Biochemist: How does a binder cover a patch of aromatic and aliphatic side chains while accommodating the charges and backbone groups around it? Our target is the tRNA threonylcarbamoyladenosine biosynthesis protein TsaE.

Target: MSTKMISEISSSSSDETEQLGEALGSRLKGGEIIELISDLGGGKTTLTRGISRGIGSNNHVSSPTFKICNVYEGKKLRIYHYDFYRLSEPGLIEHELQDAFADSEAVIVVEWPDIIENILLKERLTINIRNSGEQSRKIVYNYPASLSYLVE

Starting 90-residue minibinder: MSSELGELYFLLTFLAMLFVREGMEEEWVERSMSVAKGSSPESREEFKKGLEKIAELAKSDKGGAISLMFKFLEAKSDEEAKRIFRELVQ

Predicted structure:
Amino acid sequence: MSTKMISEISSSSSDETEQLGEALGSRLKGGEIIELISDLGGGKTTLTRGISRGIGSNNHVSSPTFKICNVYEGKKLRIYHYDFYRLSEPGLIEHELQDAFADSEAVIVVEWPDIIENILLKERLTINIRNSGEQSRKIVYNYPASLSYLVE
Amino acid sequence: MSSELGELYFLLTFLAMLFVREGMEEEWVERSMSVAKGSSPESREEFKKGLEKIAELAKSDKGGAISLMFKFLEAKSDEEAKRIFRELVQ
């Protein structure tokens, strides 16, 4: 039986949410899988902007809702951010997936549809962002002990 | 425009790539069999063989596995997606 760890932190502003993402990004080593869950407009883009900054990226961060994949290039690491709720739309590029799976310094950030929930790899960080007020968020991390270095 | 089943097979194959990278392809096969719950024994056996082929491809030929993912995604109907999947077993 694998040990599942749960950590929770509150954020009172988008700046705080971005700072939490930056701290997470600064701890990435490459090869991690991060699952993002929230309601629409729940702060996923804000958190991802932080993570991107934490790896040293200057790329513009936007919701992948208009693209299936956004790539954020850091100093050593690369974030491949996929929104798999939008697979019916064009924009996925075969060589980009090839690059992601060939790259030991890739960090895969994904938003999955529910149908595959029971099949997901245990070695992942799940981040659930829930509204707790107009500017406030409750951020819940679920992770195996092997990824505790990302949360501390 | 992709089919619903094509999208599912795309996602399953994407996950296979991740599981194989971690040496966990057997666990991926076991968990993915949940998709075939309620199917006949013959359908479940065929599905399992297809999953095993996908895992083998993901392990030995990553480029081929990704090409397969795009074939599933580009399938125009669930019937076409099933045909692509069935060809793995033949």
């Amino acid at each position: 039986m694998s040990t599942k760890m749960i950590s929770e932190i509150s954020s009172s502003s988008s700046d705080e949410t971005e700072q939490l993402g930056e701290a997470l990004g600064s701890r990435l080593k490459g090869g991690e899988i991060i699952e993002l869950i929230s309601d629409l407009g729940g702060g996923k883009t804000t958190l991802t902007r932080g993570i991107s900054r934490g790896i040293g990226s200057n790329n513009h961060v936007s919701s992948p809702t208009f693209k299936i994949c956004n790539v954020y290039e850091g100093k050593k690491l690369r974030i491949y951010h996929y929104d798999f709720y939008r697979l019916s739309e064009p924009g996925l590029i075969e060589h980009e997936l090839q690059d992601a799976f060939a790259d030991s310094e890739a960090v895969i950030v994904v938003e999955w549809p529910d149908i595959i929930e029971n099949i997901l790899l245990k070695e992942r960080l799940t981040i659930n962002i829930r509204n707790s007020g107009e500017q406030s968020r409750k951020i819940v991390y679920n992770y195996p002990a092997s990824l505790s270095y990302l949360v501390e | 425009m992709s089919s619903e089943l094509g999208e599912l097979y795309f996602l399953l194959t994407f996950l296979a790539m991740l599981f194989v990278r971690e040496g966990m392809e057997e666990e991926w096969v076991e968990r993915s069999m949940s998709v075939a719950k309620g199917s006949s024994p013959e359908s479940r056996e065929e599905f399992k063989k297809g999953l095993e082929k996908i895992a083998e491809l993901a392990k030995s030929d990553k480029g081929g596995a990704i090409s397969l993912m795009f074939k599933f995604l580009e399938a125009k109907s669930d019937e076409e997606a099933k045909r692509i999947f069935r060809e793995l077993v033949q």

Structural biologist: The binder lays helix 1 across target Phe84, Phe101 and Trp112, with helices 2 and 4 contributing further contacts. All structures and outcomes here are computed predictions, not measurements of binding.

Biochemist: What happens with Leu11 to Phe, Leu18 to Ile, Ser34 to Asp and Leu73 to Met?

Structural biologist: That variant is predicted to be severely damaging. Binder Leu11 nestles among target Phe84, Trp112 and Ile116, where a ring might crowd its neighbors. The variant cannot be placed reliably, so the cause is uncertain. The starting design remains our template, the best so far.

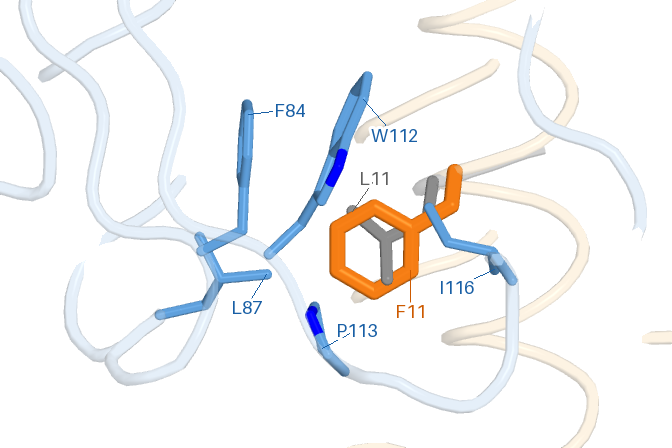
Leu11 to Phe, old side chain gray and new orange, with target Phe84, Trp112 and Ile116 in blue. These views use one predicted model apiece and draw its polar contacts as dashes; the discussion ignores those that don't recur across predictions.

Biochemist: And Glu22 to Phe with Gly63 to Lys?

Structural biologist: The pair is predicted to be beneficial. Binder Glu22 only grazes target Leu121, whereas Phe22 rests against target Ile33, Leu121 and Glu123, plausibly extending the hydrophobic interface. On helix 4, Lys63 brushes target Gln98, and Ser67 loses its hydrogen bond to target Glu94. Neither edit is tested alone, and both enter the template.

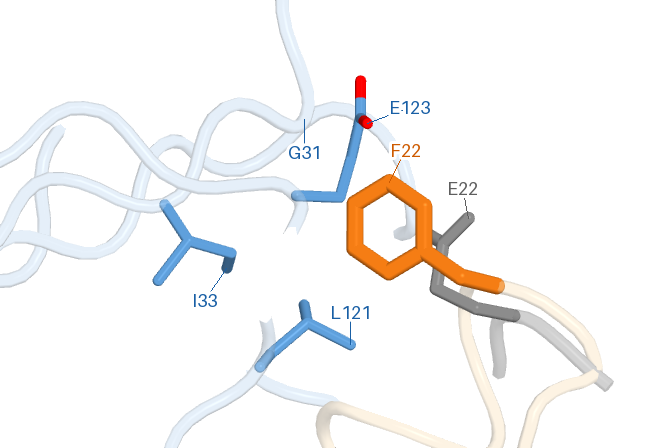
Glu22 to Phe beside target Ile33, Leu121 and Glu123.

Biochemist: What about Phe10 to Ala, Phe14 to Ile, Phe19 to Ile and Arg31 to Ser?

Structural biologist: They are predicted to destabilize the complex greatly. These helix 1 rings cover hydrophobic target residues, including Phe84, Phe101 and Leu121. Smaller replacements probably leave gaps, although no dependable arrangement emerges.

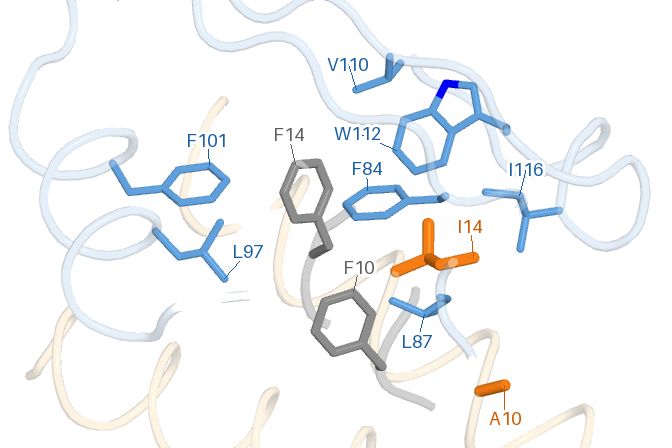
Phe14 to Ile and Phe10 to Ala, overlaid on the template's pose near target Phe84 and Phe101.

Biochemist: Leu18 to Val with Phe70 to Trp?

Structural biologist: This is predicted to be strongly deleterious. Binder Leu18 reaches target Ile33, Phe101 and Trp112, while binder Phe70 meets target Leu92 and Glu94. Valine may fall short, or tryptophan may be too bulky; their placement is unresolved.

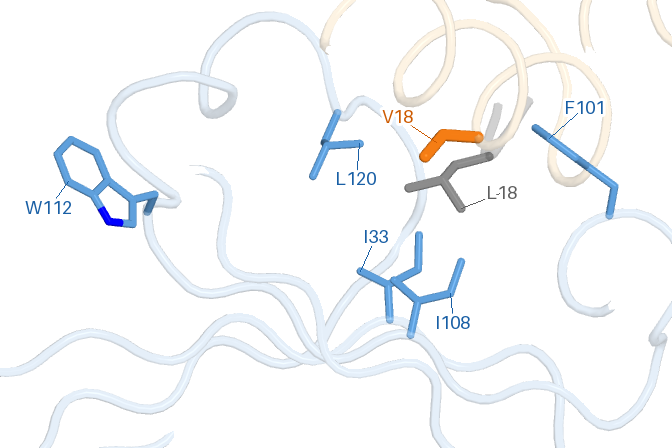
Leu18 to Val near target Ile33, Phe101 and Trp112.

Biochemist: How do Phe14 to Tyr and Ser67 to Arg fare?

Structural biologist: They are predicted to be highly damaging. Binder Tyr14 stays against target Phe84, Phe101 and Trp112 but loses Tyr82 and Val110. Binder residue 67 skims target Glu94 either way, so I suspect the cost of burying a hydroxyl among nonpolar groups.

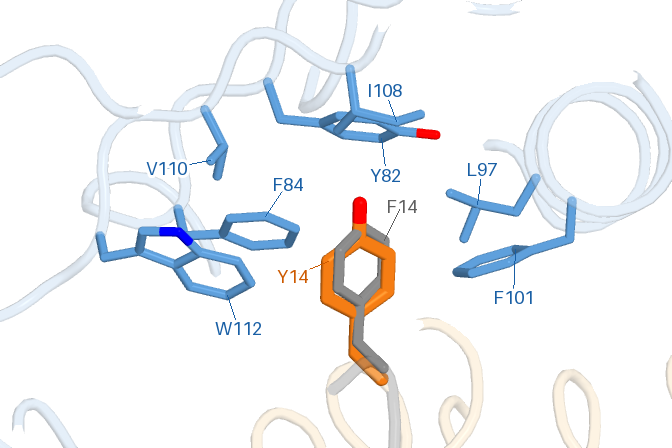
Phe14 to Tyr among target Tyr82, Phe101, Val110 and Trp112.

Biochemist: Take Leu8 to Phe, Phe14 to Ile, Met17 to Arg and Lys62 to Glu.

Structural biologist: Together they are predicted to destabilize the complex sharply. Binder Phe14 and Met17 both touch target Phe101, so losing a ring and adding charge could spoil that packing. There is no trustworthy geometry to check this against.

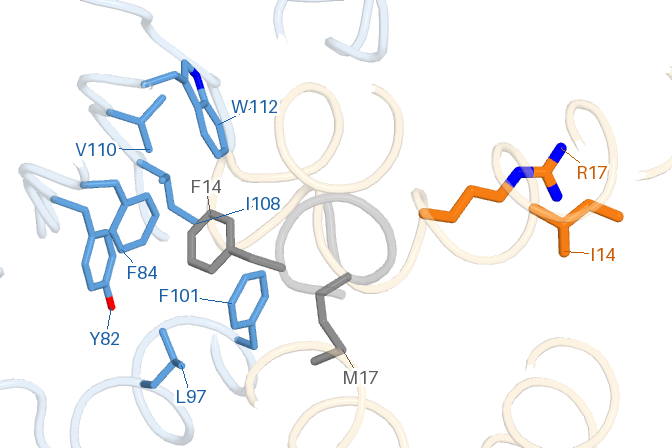
Phe14 to Ile and Met17 to Arg, overlaid on the template's pose near target Phe101.

Biochemist: And Leu8 to Glu with Leu12 to Tyr?

Structural biologist: That variant is predicted to be very deleterious. Binder Leu8 leans on target Ile115, a poor partner for a carboxylate, and binder Leu12 grazes target Ile119, where tyrosine might not fit. Without a credible docked structure, both explanations are guesses.

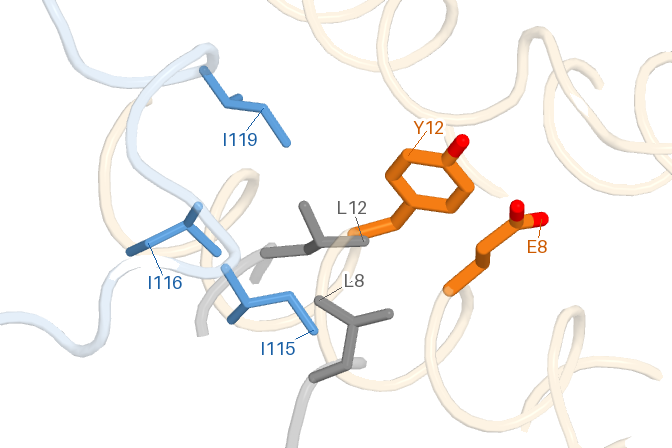
Leu8 to Glu and Leu12 to Tyr, overlaid on the template's pose beside target Ile115 and Ile119.

Biochemist: What of Glu7 to Met, Leu11 to Gln, Phe14 to Leu and Ile66 to Phe?

Structural biologist: The set is predicted to be severely damaging. Binder Leu11 and Phe14 share target Phe84 and Trp112. Making one polar and the other smaller probably undermines this core, though the new contacts are unknown.

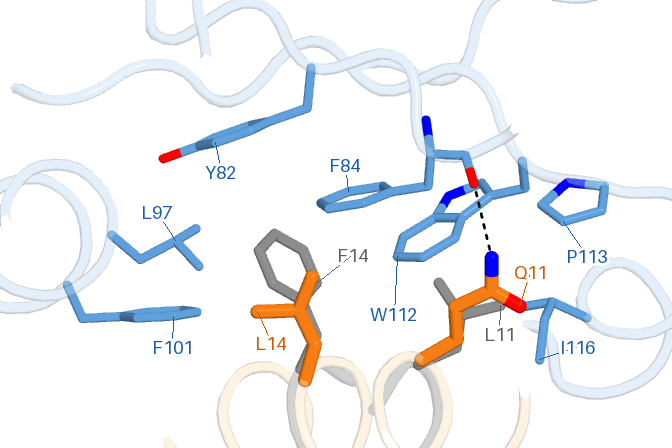
Phe14 to Leu and Leu11 to Gln near target Phe84 and Trp112.

Biochemist: Phe14 to Leu with Ile66 to Glu?

Structural biologist: These are predicted to destabilize the complex substantially. Binder Leu14 retains target Phe84, Phe101 and Trp112 but misses Tyr82, Leu97 and Val110. Binder Glu66 also gives up target Leu97 and Glu94, and only brushes Gln98 and Phe101. Both edits appear to thin the packing.

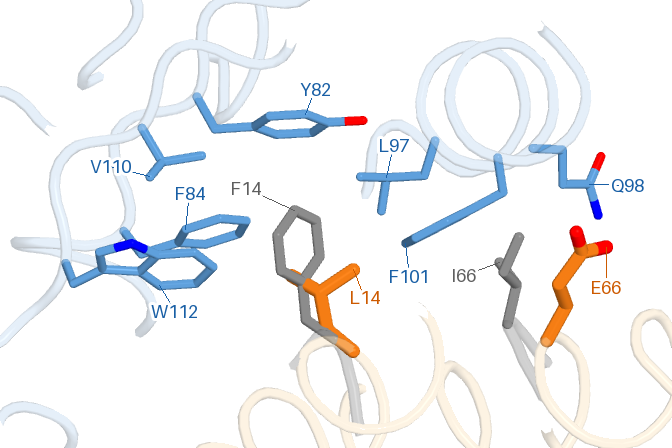
Phe14 to Leu and Ile66 to Glu around target Leu97, Gln98 and Phe101.

Biochemist: How about Lys37 to Ser and Phe70 to Lys?

Structural biologist: They are predicted to be strongly deleterious. Binder Lys37 occupies a loop without lasting target contact, so suspicion falls on removing the ring from target Leu92. Lysine could in principle pair with target Glu94, but no reliable model supports that.

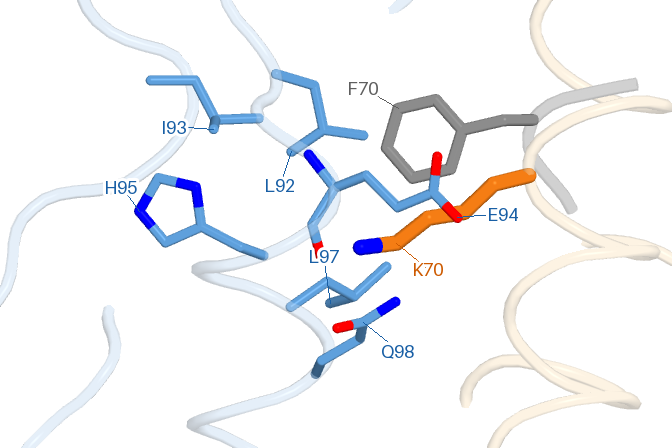
Phe70 to Lys, overlaid on the template's pose beside target Leu92 and Glu94.

Biochemist: Consider Phe19 to Tyr, Val20 to Ala, Arg31 to Lys and Leu73 to Gly.

Structural biologist: The combination is predicted to be damaging. Binder Tyr19 adds hydrogen bonds to the target backbone at Ile119, Leu120 and Leu121, and binder Lys31 keeps arginine's bond to target Leu120. However, binder residues 73 and 11 both lose target Leu87. That loss, or glycine loosening helix 4, may outweigh the new bonds.

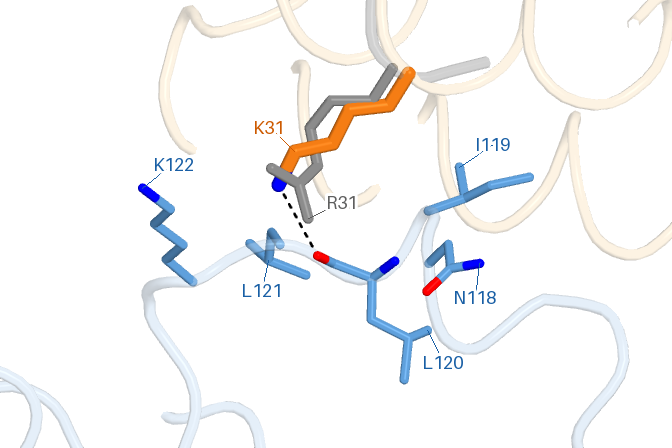
Arg31 to Lys near target Ile119, Leu120 and Lys122.

Biochemist: Now Glu4 to Pro, Phe19 to Tyr, Ser39 to Met and Lys62 to Gln?

Structural biologist: This variant is predicted to be advantageous. Binder Tyr19 preserves the ring's contacts with target Leu120 and Leu121 while again bonding to the backbone there. Binder Gln62 lies against target Phe101, which lysine hardly reaches, and hydrogen-bonds to its backbone. Binder residues 4 and 39 make no persistent contact before or after. The new bonds plausibly explain the gain, though no edit is isolated. All four join the template.

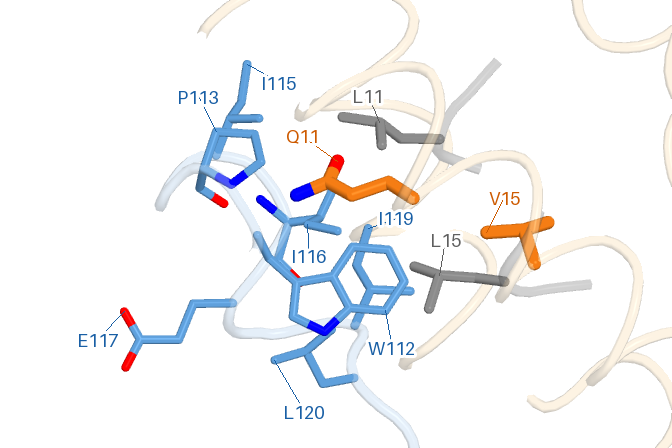
Biochemist: And Leu8 to Gln, Leu11 to Gln, Leu15 to Val and Leu73 to Phe, which come just before that variant, on the template that still has Phe19?

Structural biologist: They are predicted to be highly damaging. The helix 1 leucines cover target Trp112, Ile115 and Ile116. Polar or shorter replacements likely cover them poorly, although their positions cannot be established.

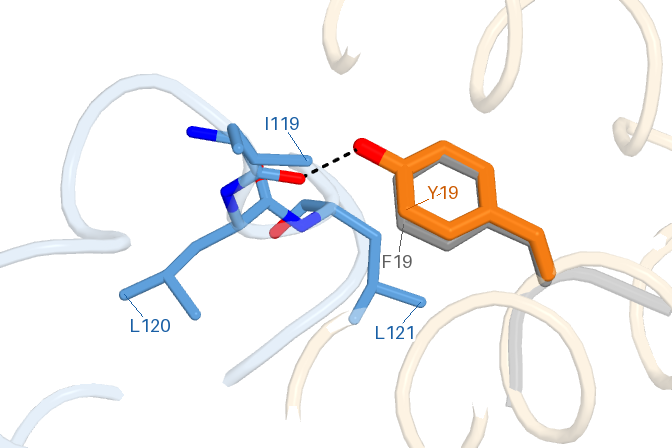
Phe19 to Tyr, now in the template, beside target Ile119, Leu120 and Leu121.

Biochemist: On the Tyr19 template, what do Met17 to Leu and Arg31 to Lys do?

Structural biologist: They are predicted to be neutral. Binder Leu17 takes over methionine's contact with target Phe101. On helix 2, Lys31 keeps target Ile119, leaves Lys122 and bonds to the Leu120 backbone, while binder Leu11 loses target Trp112. These exchanges seem to balance, and the template stands.

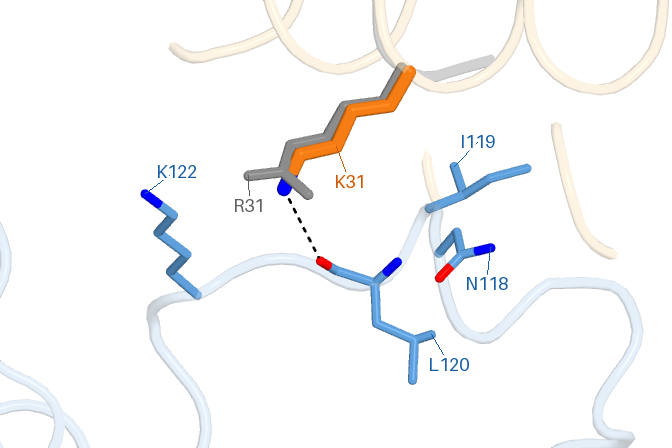
Arg31 to Lys beside target Ile119, Leu120 and Lys122.

Biochemist: Glu7 to Met with Ser67 to Asp?

Structural biologist: The pair is predicted to be tolerated, with no real gain. Binder Met7 keeps target Leu87 and adds Ser88, but binder Asp67 brings negative charge near target Glu94. The effects may cancel, and neither edit is retained.

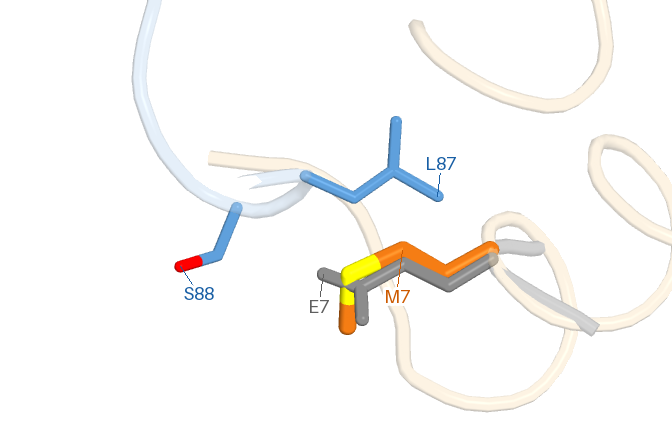
Glu7 to Met beside target Leu87 and Ser88.

Biochemist: What about Glu7 to Asp, Leu18 to Val, Phe22 to Met and Arg31 to Leu?

Structural biologist: They are predicted to destabilize the complex greatly. Binder Asp7 still touches target Leu87, but Val18 loses target Trp112 and Leu121, Met22 loses target Ile33, and Leu31 loses target Lys122. Binder Tyr19 also parts from target Leu120, suggesting that this whole edge loosens.

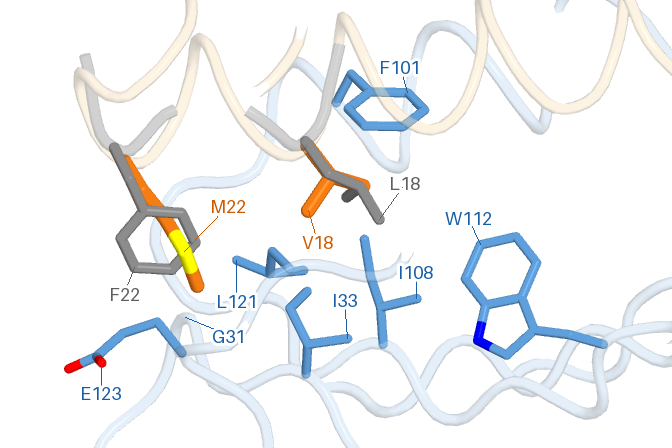
Leu18 to Val and Phe22 to Met near target Ile33, Trp112 and Leu121.

Biochemist: Leu11 to Phe, Phe14 to Gln, Phe22 to Leu and Arg31 to Ser?

Structural biologist: This set is predicted to be severely deleterious. No convincing complex forms in the model, but replacing binder Phe14 would put an amide among target Phe84, Phe101 and Trp112, probably at a desolvation cost.

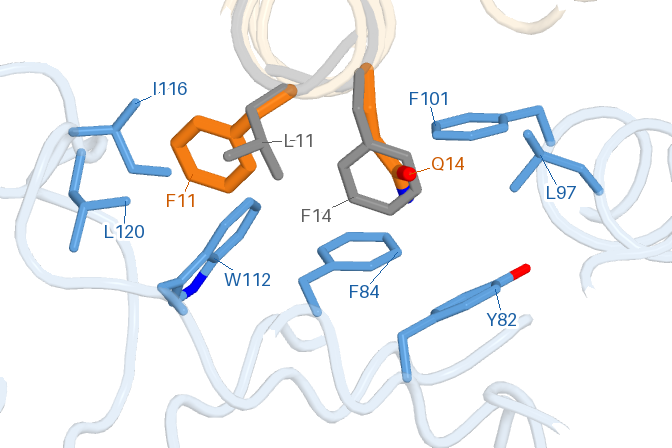
Leu11 to Phe and Phe14 to Gln, overlaid on the template's pose near target Phe84 and Trp112.

Biochemist: And Phe10 to Leu, Phe14 to Ala, Phe22 to Met and Ser32 to Met?

Structural biologist: They are predicted to be very damaging. The binder gives up rings that cover target Leu87, Phe101 and Ile33. Alanine could leave a cavity at the center, though the resulting geometry is uncertain.

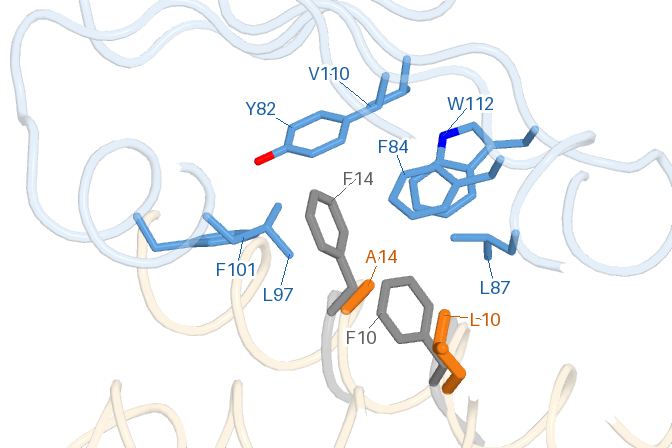
Phe14 to Ala and Phe10 to Leu near target Phe84, Leu87 and Phe101.

Biochemist: Which design comes out best overall?

Structural biologist: The template carrying Glu4 to Pro, Phe19 to Tyr, Glu22 to Phe, Ser39 to Met, Lys62 to Gln and Gly63 to Lys. Together these are predicted to stabilize the complex greatly relative to the start, with a confidently modelled interface.

Final sequence: MSSPLGELYFLLTFLAMLYVRFGMEEEWVERSMSVAKGMSPESREEFKKGLEKIAELAKSDQKGAISLMFKFLEAKSDEEAKRIFRELVQ

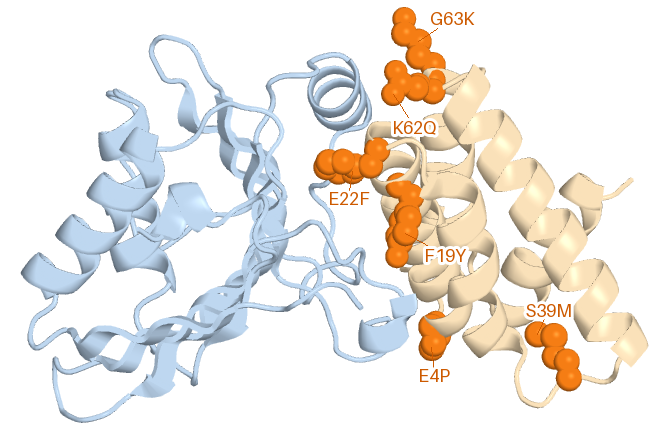
The final complex, target pale blue and binder pale orange, with side chains that differ from the start as orange spheres.

Biochemist: So what does this target want from a binder?

Structural biologist: The predictions favor a hydrophobic helix face centered on binder Phe14, with Phe10, leucines at 8, 11, 15 and 18, and support from Ile66, Phe70 and Leu73. At the edges, they favor a ring at binder position 22 and side chains that both pack and hydrogen-bond to the target backbone, as Tyr19 and Gln62 do. Binder positions 7, 17, 31 and 67 allow some variation. Because the edits come in groups, individual preferences remain inferences, but the pattern argues against shrinking core side chains, crowding them with larger rings, or introducing hydroxyls, amides or charges into the hydrophobic center.